Reshaping a minibinder against an autophagy-related protein

The target was an autophagy-related protein from Sar, possibly a single domain of it: MPSLKDEVSFENRVAETHKIRSKYPNRIPVVCERANRSNLPIIEKKKFLVPMNMLVGEFKFILHQHINQSAYGSNMKLFRERTIYLFVNNIVPKTGLLMQDLYEMYKDEDGYLYMEYSCESCLG

The starting design was a 64-residue minibinder: MKKKPEIKVSGDPKDLEESLEILKSLKGKVVKEELEKAIKEAEEFSKENPDEDFLFAFRFRKVN

Backbone model:
């Protein structure tokens, strides 16, 4: 499936993050996309504005609910207890970090923080 | 651990009615002032950014 980087030019992504960071300075913009070959549903609404003082574990909970909601009406809703692994830069981040810490460490040049989700604990 | 865990609700401004229903379902379960602020933020975002497709993550303090 095409990623945000495949669908939106770098210049437009920069303009988006610059605009949204100016309007919501206490939130960070996050893009969450499914890792290749994962058995989880693809989420259509994948851009989030996340409070900078939210813990990684708290955001993982929100994402897990979002994935389950996106699978509503399919056979995937029976698997909402499945473990979801969240990756930034191919690393599973510690759940006790703040989202702002993750943003400062791994934000992309376009101003988004890119994360991937998978049912497997390793992307490779 | 039963201390006041935060409840997170994501809302998509393009789905404003659905997002507001989710937020209103928290009435009585979370700190009222925080819920009212979140509802106002969702309405204002939808009004100001009708073509944007961001989901807002919220953190609420539970009552009791």
């Amino acid at each position: 499936m095409p990623s945000l980087k495949d669908e939106v030019s770098f210049e437009n992504r920069v303009a988006e993050t610059h605009k949204i960071r100016s309007k919501y300075p206490n939130r960070i913009p996050v893009v969450c996309e499914r890792a290749n070959r994962s058995n989880l549903p693809i989420i259509e609404k994948k851009k989030f504005l996340v409070p900078m003082n939210m813990l990684v574990g708290e955001f993982k909970f929100i994402l897990h609910q979002h994935i389950n909601q996106s699978a509503y009406g399919s056979n995937m809703k029976l698997f909402r207890e499945r473990t979801i692994y969240l990756f930034v830069n191919n690393i599973v981040p510690k759940t006790g970090l703040l989202m702002q810490d993750l943003y400062e460490m791994y934000k992309d040049e376009d101003g988004y923080l890119y994360m991937e989700y998978s049912c497997e604990s390793c992307l490779g | 651990m039963k201390k006041k865990p935060e409840i997170k609700v994501s809302g998509d401004p393009k789905d404003l009615e659905e997002s507001l229903e989710i937020l209103k379902s928290l009435k009585g379960k979370v700190v009222k002032e925080e819920l009212e602020k979140a509802i106002k933020e969702a309405e204002e975002f939808s009004k100001e950014n009708p073509d944007e497709d961001f989901l807002f993550a919220f953190r609420f303090r539970k009552v009791n």

The site centred on a target strand carrying Lys47, Phe48 and Leu49, which paired with the binder's second strand through backbone hydrogen bonds. Around it lay one group of target residues including Ile20, Tyr24 and Arg27, and another including Met54, Glu58, Ile62 and His66. None of these binders was made or assayed, so all structures and binding effects are predictions. Each trial applied one or more swaps to the incumbent, the best design up to that point.

Trial 1 was L55V, in the pairing strand, where binder Leu55 lay against target Lys45, Phe48 and His66. Predicted binding was essentially unchanged, and the starting design stayed the incumbent. Valine no longer reached His66, but it kept the other two neighbours and the backbone hydrogen bonds, which probably sufficed.

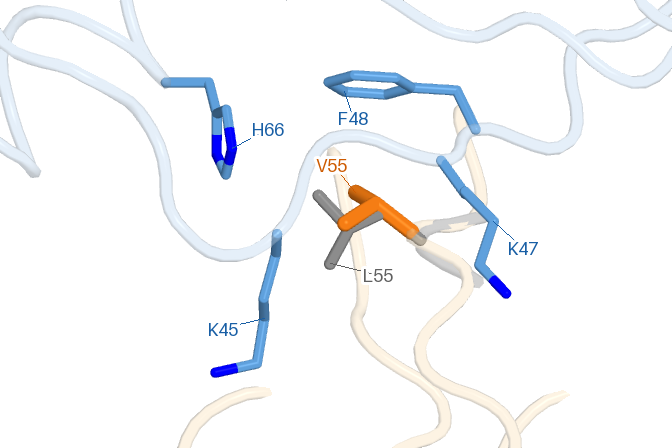
L55V beside target Lys45, Phe48 and His66, with the old side chain gray, the new one orange and target residues blue. Dashes in these pictures mark polar contacts in a single prediction; only those that persist from model to model count as bonds in the text.

Trial 2 was K8N+F56L. Binder Lys8, in the first strand, rested on target Ile62, while binder Phe56, in the second, touched target Tyr24, Arg27 and Leu49. The pair gave a far better predicted binder and became the incumbent. Asn8 only grazed Ile62, and Leu56 kept Arg27 and Leu49 but left Tyr24. Binder Glu48 and Asn49 now hydrogen-bonded to that tyrosine, and binder Phe45 reached target Leu49. The smaller leucine may have let the second helix settle closer, though neither swap was tried alone.

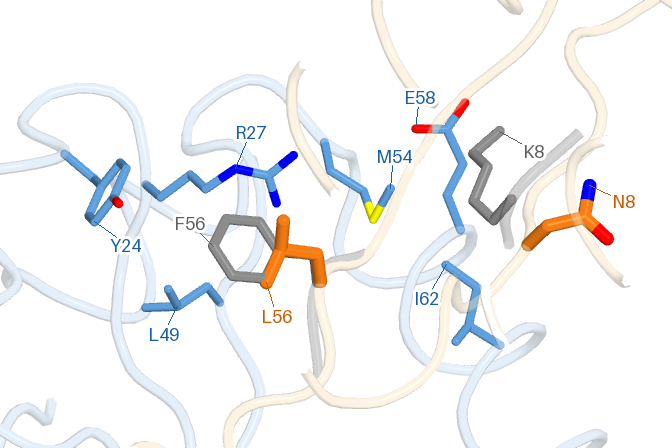
K8N and F56L with target Tyr24, Arg27, Leu49 and Ile62.

Trial 3 combined L23I+R59V. Binder Leu23, in the first helix, had no stable target contact. Binder Arg59, in the second strand, formed a salt bridge with target Glu58 and a hydrogen bond to the backbone of target Asn53. The variant underperformed the incumbent in silico by a wide margin. Val59 touched target Met54 and Glu58 without either polar bond, and Ile23 stayed off the interface. The cost could have come from valine at the interface or from a beta-branched residue disturbing the helix.

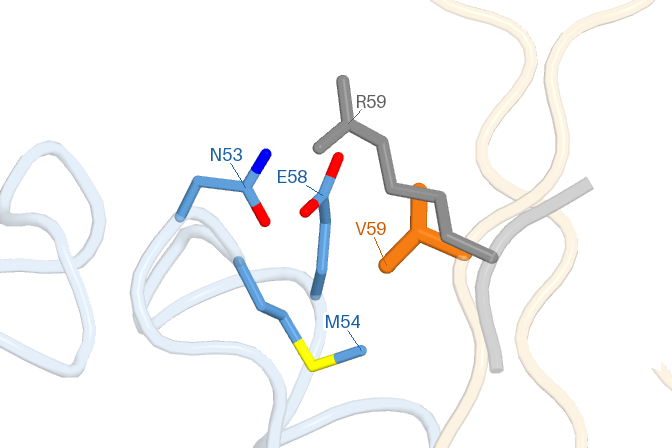
R59V with target Asn53, Met54 and Glu58.

Trial 4, L55N, replaced the binder leucine lying against target Lys45, Phe48 and His66. This was a poorer predicted binder than the incumbent. Asn55 kept the strand pairing and added hydrogen bonds to the target backbone at Lys45 and Lys47, but it packed only against Phe48, and binder Asp53 lost its salt bridge to Lys47. Since valine had been tolerated, the position seemed to prefer a nonpolar side chain.

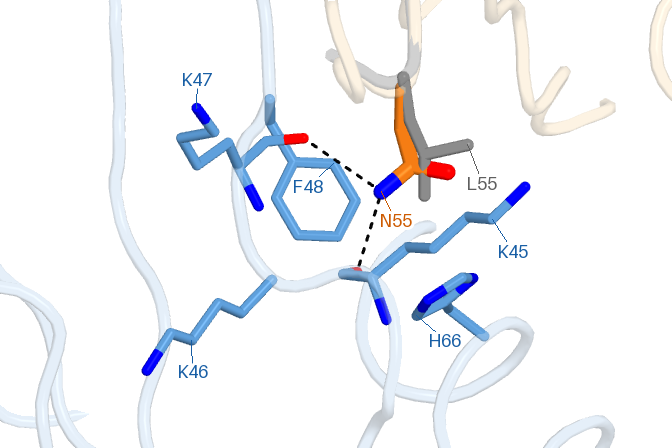
L55N among target Lys45, Lys47, Phe48 and His66.

Trial 5 was N49L+L55E. Binder Asn49, in a loop, hydrogen-bonded to target Lys23 and Tyr24, and binder Leu55 covered target Lys45, Phe48 and His66. The incumbent outperformed this pair in silico. Leu49 leaned on target Lys19 and Tyr24 without hydrogen bonds, while Glu55 kept Phe48 and hydrogen-bonded to His66. Binder Asp15 and Asp53 lost their salt bridges to target Lys45 and Lys47. A charge against Phe48 may have been costly, but the loop swap could also have contributed.

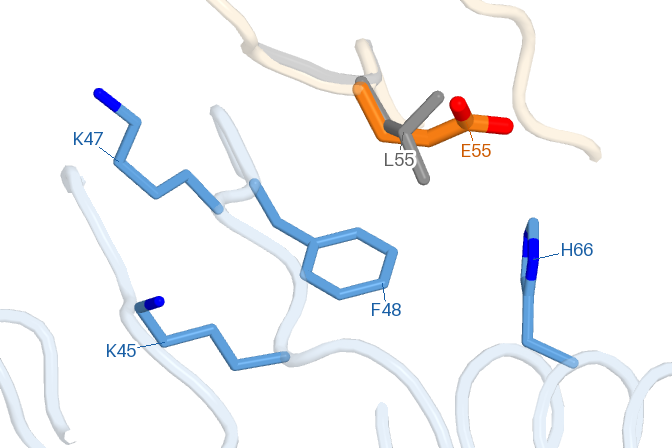
L55E with target Lys45, Lys47, Phe48 and His66.

Trial 6 made the swap F45I in the second helix, where binder Phe45 spanned target Ile20, Tyr24 and Leu49. It underperformed in silico. Isoleucine did not reach Ile20 and the binder shifted on the target, with binder Phe54 coming away from target Tyr112 and several polar contacts rearranging. The phenyl ring probably fitted this hydrophobic patch in a way the shorter, branched chain could not.

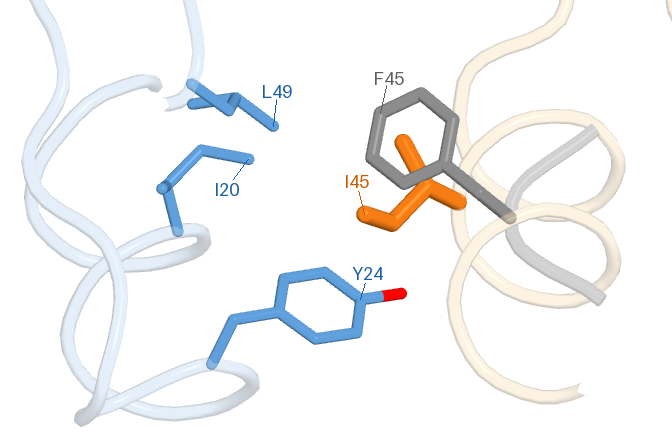
F45I against target Ile20, Tyr24 and Leu49.

Trial 7 was A57I. Binder Ala57, in the pairing strand, hydrogen-bonded through its backbone to target Arg27 and Leu49 and touched target Val50 and Met54. The result was a poorer predicted binder. Isoleucine kept all of that and added target Phe48, Pro51 and Ile62, while binder Leu55 lost target His66. The extra bulk may have crowded the paired strands despite the added contact.

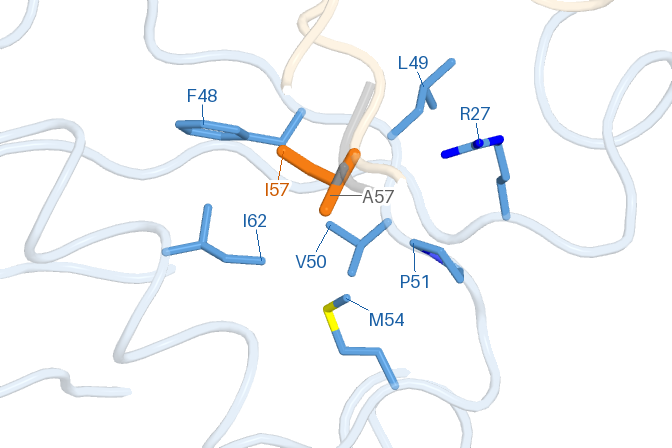
A57I among target Phe48, Val50, Pro51, Met54 and Ile62.

Trial 8 joined two second-strand swaps, L56V+R59K. Binder Leu56 sat against target Arg27 and Leu49, and binder Arg59 bonded to target Asn53 and Glu58. Together they underperformed the incumbent in silico. Lys59 preserved both polar bonds, whereas Val56 hardly reached its neighbours and binder Ala57 lost target Val50. Thinner packing at position 56 was a plausible cause, although it was not isolated.

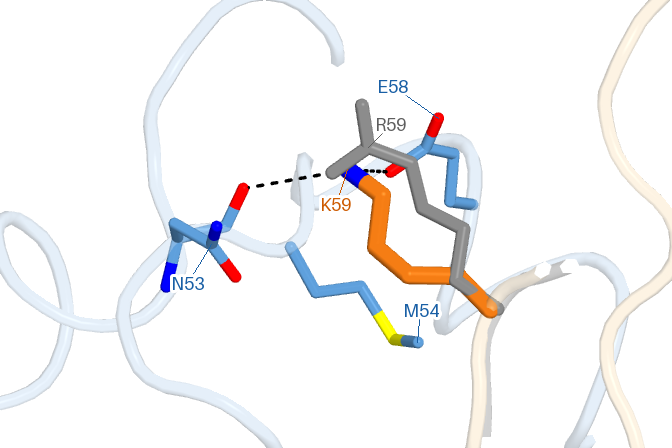
R59K beside target Asn53, Met54 and Glu58.

Trial 9 was V9F+A57F. Binder Val9, in the first strand, brushed target Phe48 and Ile62, and binder Ala57 touched target Val50 and Met54. This made a much poorer predicted binder. Phe9 had no lasting target contact, while Phe57 extended to target Phe48, Phe59 and Ile62. Crowding at 57 would fit the isoleucine result, and the ring at 9 may have added strain of its own.

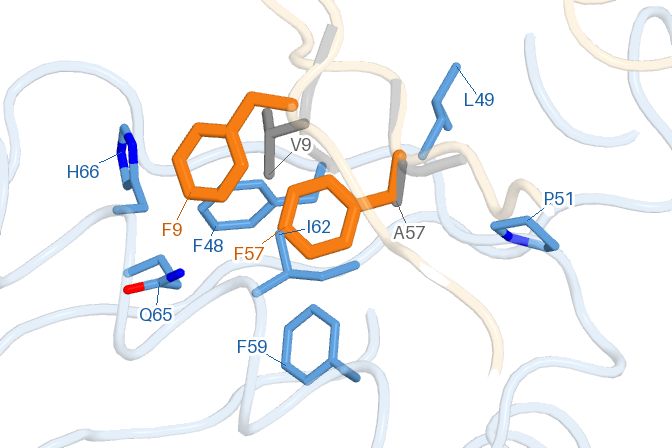
V9F and A57F with target Phe48, Phe59, Ile62 and His66.

Trial 10, F58I, changed a second-strand binder residue that only skimmed target Arg27, Met54 and Ile62. The design underperformed heavily in silico. Isoleucine skimmed the same residues, and although binder Arg59 lost its hydrogen bond to target Asn53, the contacts did not explain so large a drop. Phe58 may have been supporting the binder's own core.

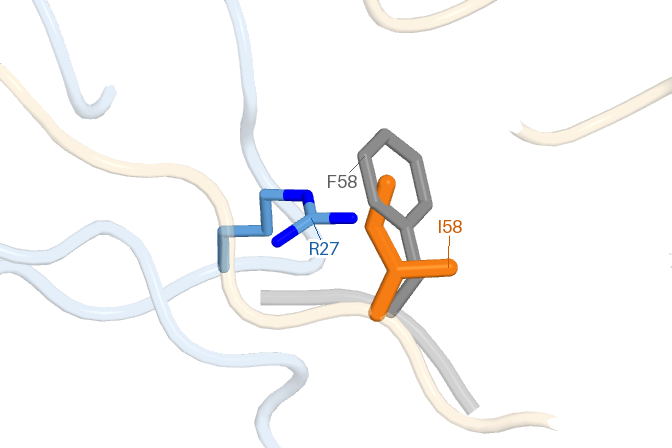
F58I near target Arg27.

Trial 11 was I7K, in the first strand, where binder Ile7 lay against target Phe61 and Ile62. It yielded a poorer predicted binder. Lys7 made no consistent target contact, and the bond from binder Arg59 to target Asn53 disappeared. Burying a charged group is expensive, so lysine was probably a poor match for this nonpolar surface.

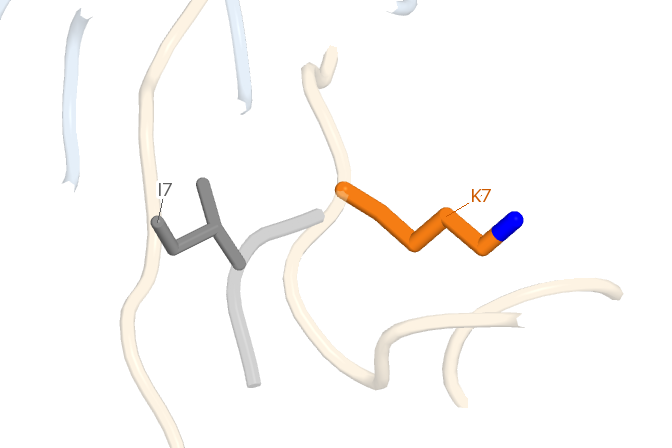
I7K, with the old binder laid onto the new pose and no target residue close enough to draw.

Trial 12 introduced D53W in the loop before the pairing strand, where binder Asp53 formed a salt bridge with target Lys47. The swap underperformed in silico. Tryptophan rested on target Lys45 instead, and that packing apparently did not repay the loss of a complementary charge beside a lysine-rich stretch.

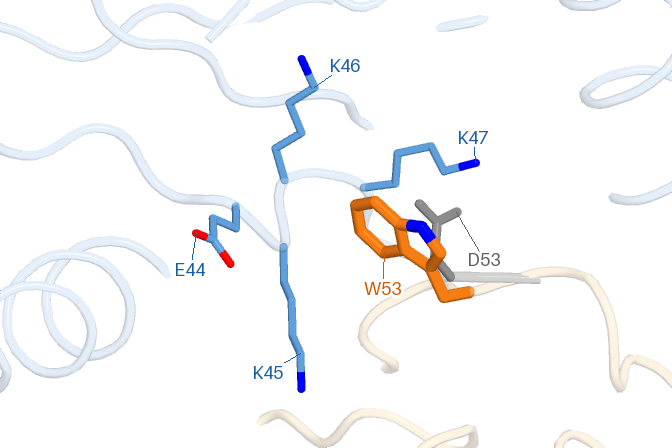
D53W alongside target Glu44, Lys45, Lys46 and Lys47.

Trial 13 was F45A+L56W. Binder Phe45 covered target Ile20, Tyr24 and Leu49, and binder Leu56 touched target Arg27 and Leu49. The outcome was a far poorer predicted binder. Ala45 made only glancing contact with Tyr24, while Trp56 lay against Tyr24, Arg27 and Leu49, and binder Glu48 lost its hydrogen bond to the tyrosine. A large ring on the strand seemingly could not replace the one on the helix, though the two effects were not separated.

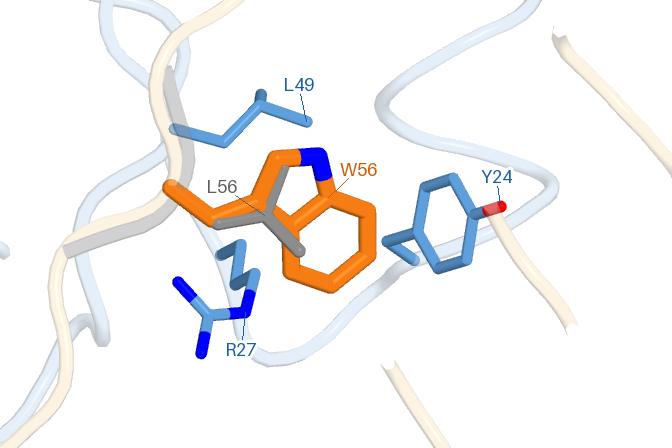
L56W with target Tyr24, Arg27 and Leu49.

Trial 14, V9P, replaced the first-strand binder valine that lightly touched target Phe48 and Ile62. It underperformed the incumbent in silico. Pro9 had no stable target contact, and binder Arg59 lost its bond to target Asn53. Proline lacks an amide hydrogen and constrains the backbone, so it may have distorted the binder's sheet.

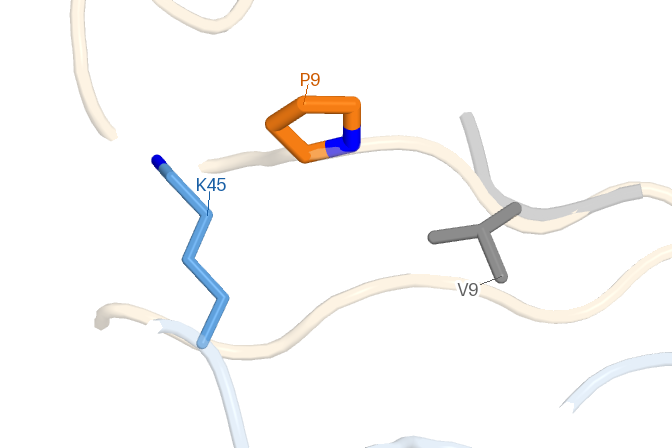
V9P near target Lys45, with the old binder laid onto the new pose.

Trial 15 was A57M, at the binder alanine facing target Val50 and Met54. Methionine gave a poorer predicted binder. It retained the backbone bonds and also reached target Phe48, Phe59 and Ile62. With a flexible, unbranched chain faring like isoleucine, size looked a likelier problem than branching.

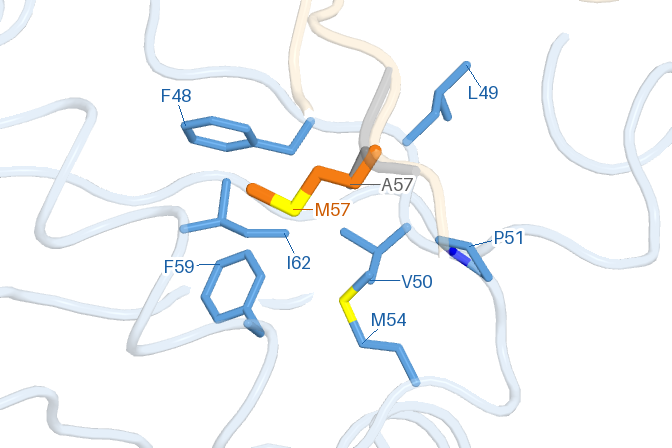
A57M among target Phe48, Val50, Met54, Phe59 and Ile62.

Trial 16 paired F45W+A57L. Binder Phe45 lay on target Ile20, Tyr24 and Leu49, and binder Ala57 on target Val50 and Met54. In silico, the combination underperformed. Trp45 lost Ile20, Leu57 added target Phe48, Phe59 and Ile62, and hydrogen bonds from binder Glu48 to target Tyr24 and binder Asn49 to target Lys23 were gone. Either side chain may have been too large for its place.

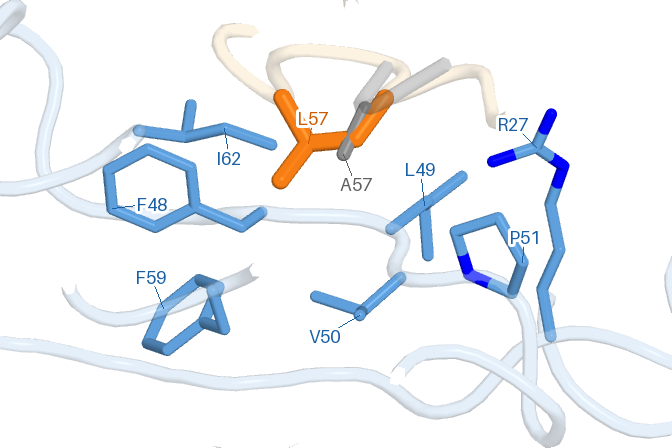
A57L with target Phe48, Val50, Phe59 and Ile62.

Trial 17 was N49D, at the binder loop residue that hydrogen-bonded to target Lys23 and Tyr24. The variant was a poorer predicted binder. Asp49 kept the Tyr24 bond and formed a salt bridge with Lys23, as did binder Glu48, which let go of Tyr24. These contacts offered no clear explanation, though adjacent acids competing for one lysine might have been unfavorable.

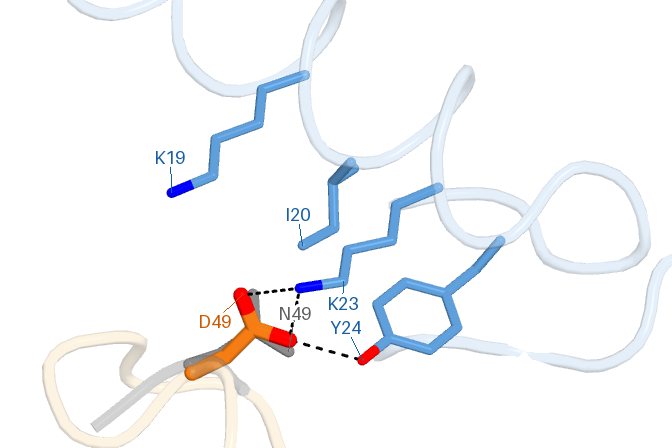
N49D beside target Lys19, Ile20, Lys23 and Tyr24.

Trial 18 was P5L+A42L. Neither binder Pro5, in the loop before the first strand, nor binder Ala42, in the second helix, had a lasting target contact. The pair outperformed the incumbent in silico and was carried forward with K8N+F56L. Both leucines also stayed off the target. Binder Asn8 now lay against target Glu58 and Ile62, binder Glu6 came near the like-charged Glu58, and binder Glu48 lost its bond to target Tyr24. Those mixed changes did not explain the gain, which may have come from better packing within the binder.

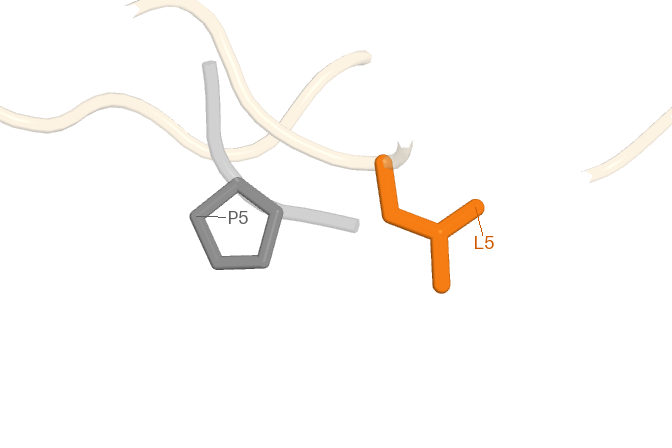
P5L, with the old binder laid onto the new pose and no target residue near enough to show.

Trial 19 made the swap R59S. In the new incumbent, binder Arg59 lay against target Glu58 and formed a salt bridge with it. Serine gave a better predicted binder and was kept. It scarcely touched target Met54 and Glu58, while binder Phe54 gained contact with target Glu16. The salt bridge was evidently dispensable here, and a small polar residue may have let the strand sit more easily. Valine and lysine had been tried only alongside other swaps and on an earlier incumbent, so they could not be compared directly.

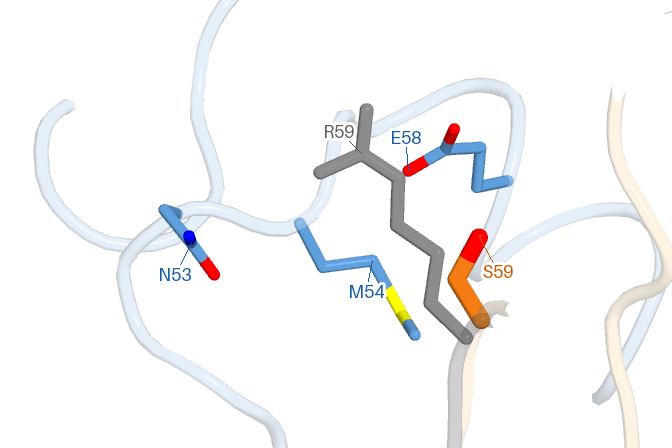
R59S with target Asn53, Met54 and Glu58.

The best design overall carried P5L+K8N+A42L+F56L+R59S and was a far better predicted binder than the start, with a confidently modelled interface. Its sequence was: MKKKLEINVSGDPKDLEESLEILKSLKGKVVKEELEKAIKELEEFSKENPDEDFLLAFSFRKVN

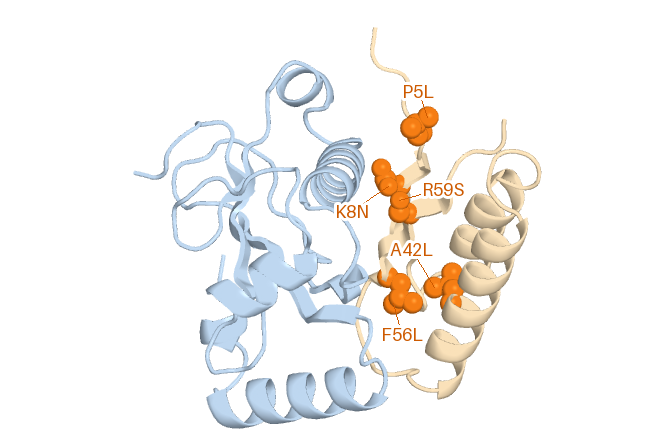
The whole final complex, with the target pale blue, the binder pale orange and side chains that differ from the start as orange spheres.

For this target, the predictions favored a binder strand paired with target Lys47 and Leu49 through binder positions 55 and 57, carrying modest nonpolar side chains: leucine or valine at 55, alanine at 57 and probably leucine at 56, a position only ever changed in pairs. They favored phenylalanine at binder 45, over target Ile20, Tyr24 and Leu49. Binder Phe54 also packed broadly there, although it was never varied. At the edges, the preferred binder residues were a hydrophobic Ile7, a neutral Asn49 bonding to target Lys23 and Tyr24, an acidic Asp53 facing target Lys47, and a small Ser59. Binder Phe58 and the Leu5 and Leu42 pair were favored despite little or no target contact, perhaps because they supported the fold.

The predictions went against bulk at binder 57, polar residues at 55, lysine at 7, proline at 9, and replacing the phenylalanine at 45 or 58. Added contacts or salt bridges often came with poorer predicted binding, so the computed preference was for side chains that fit around the paired strand, even when they touched less of the target.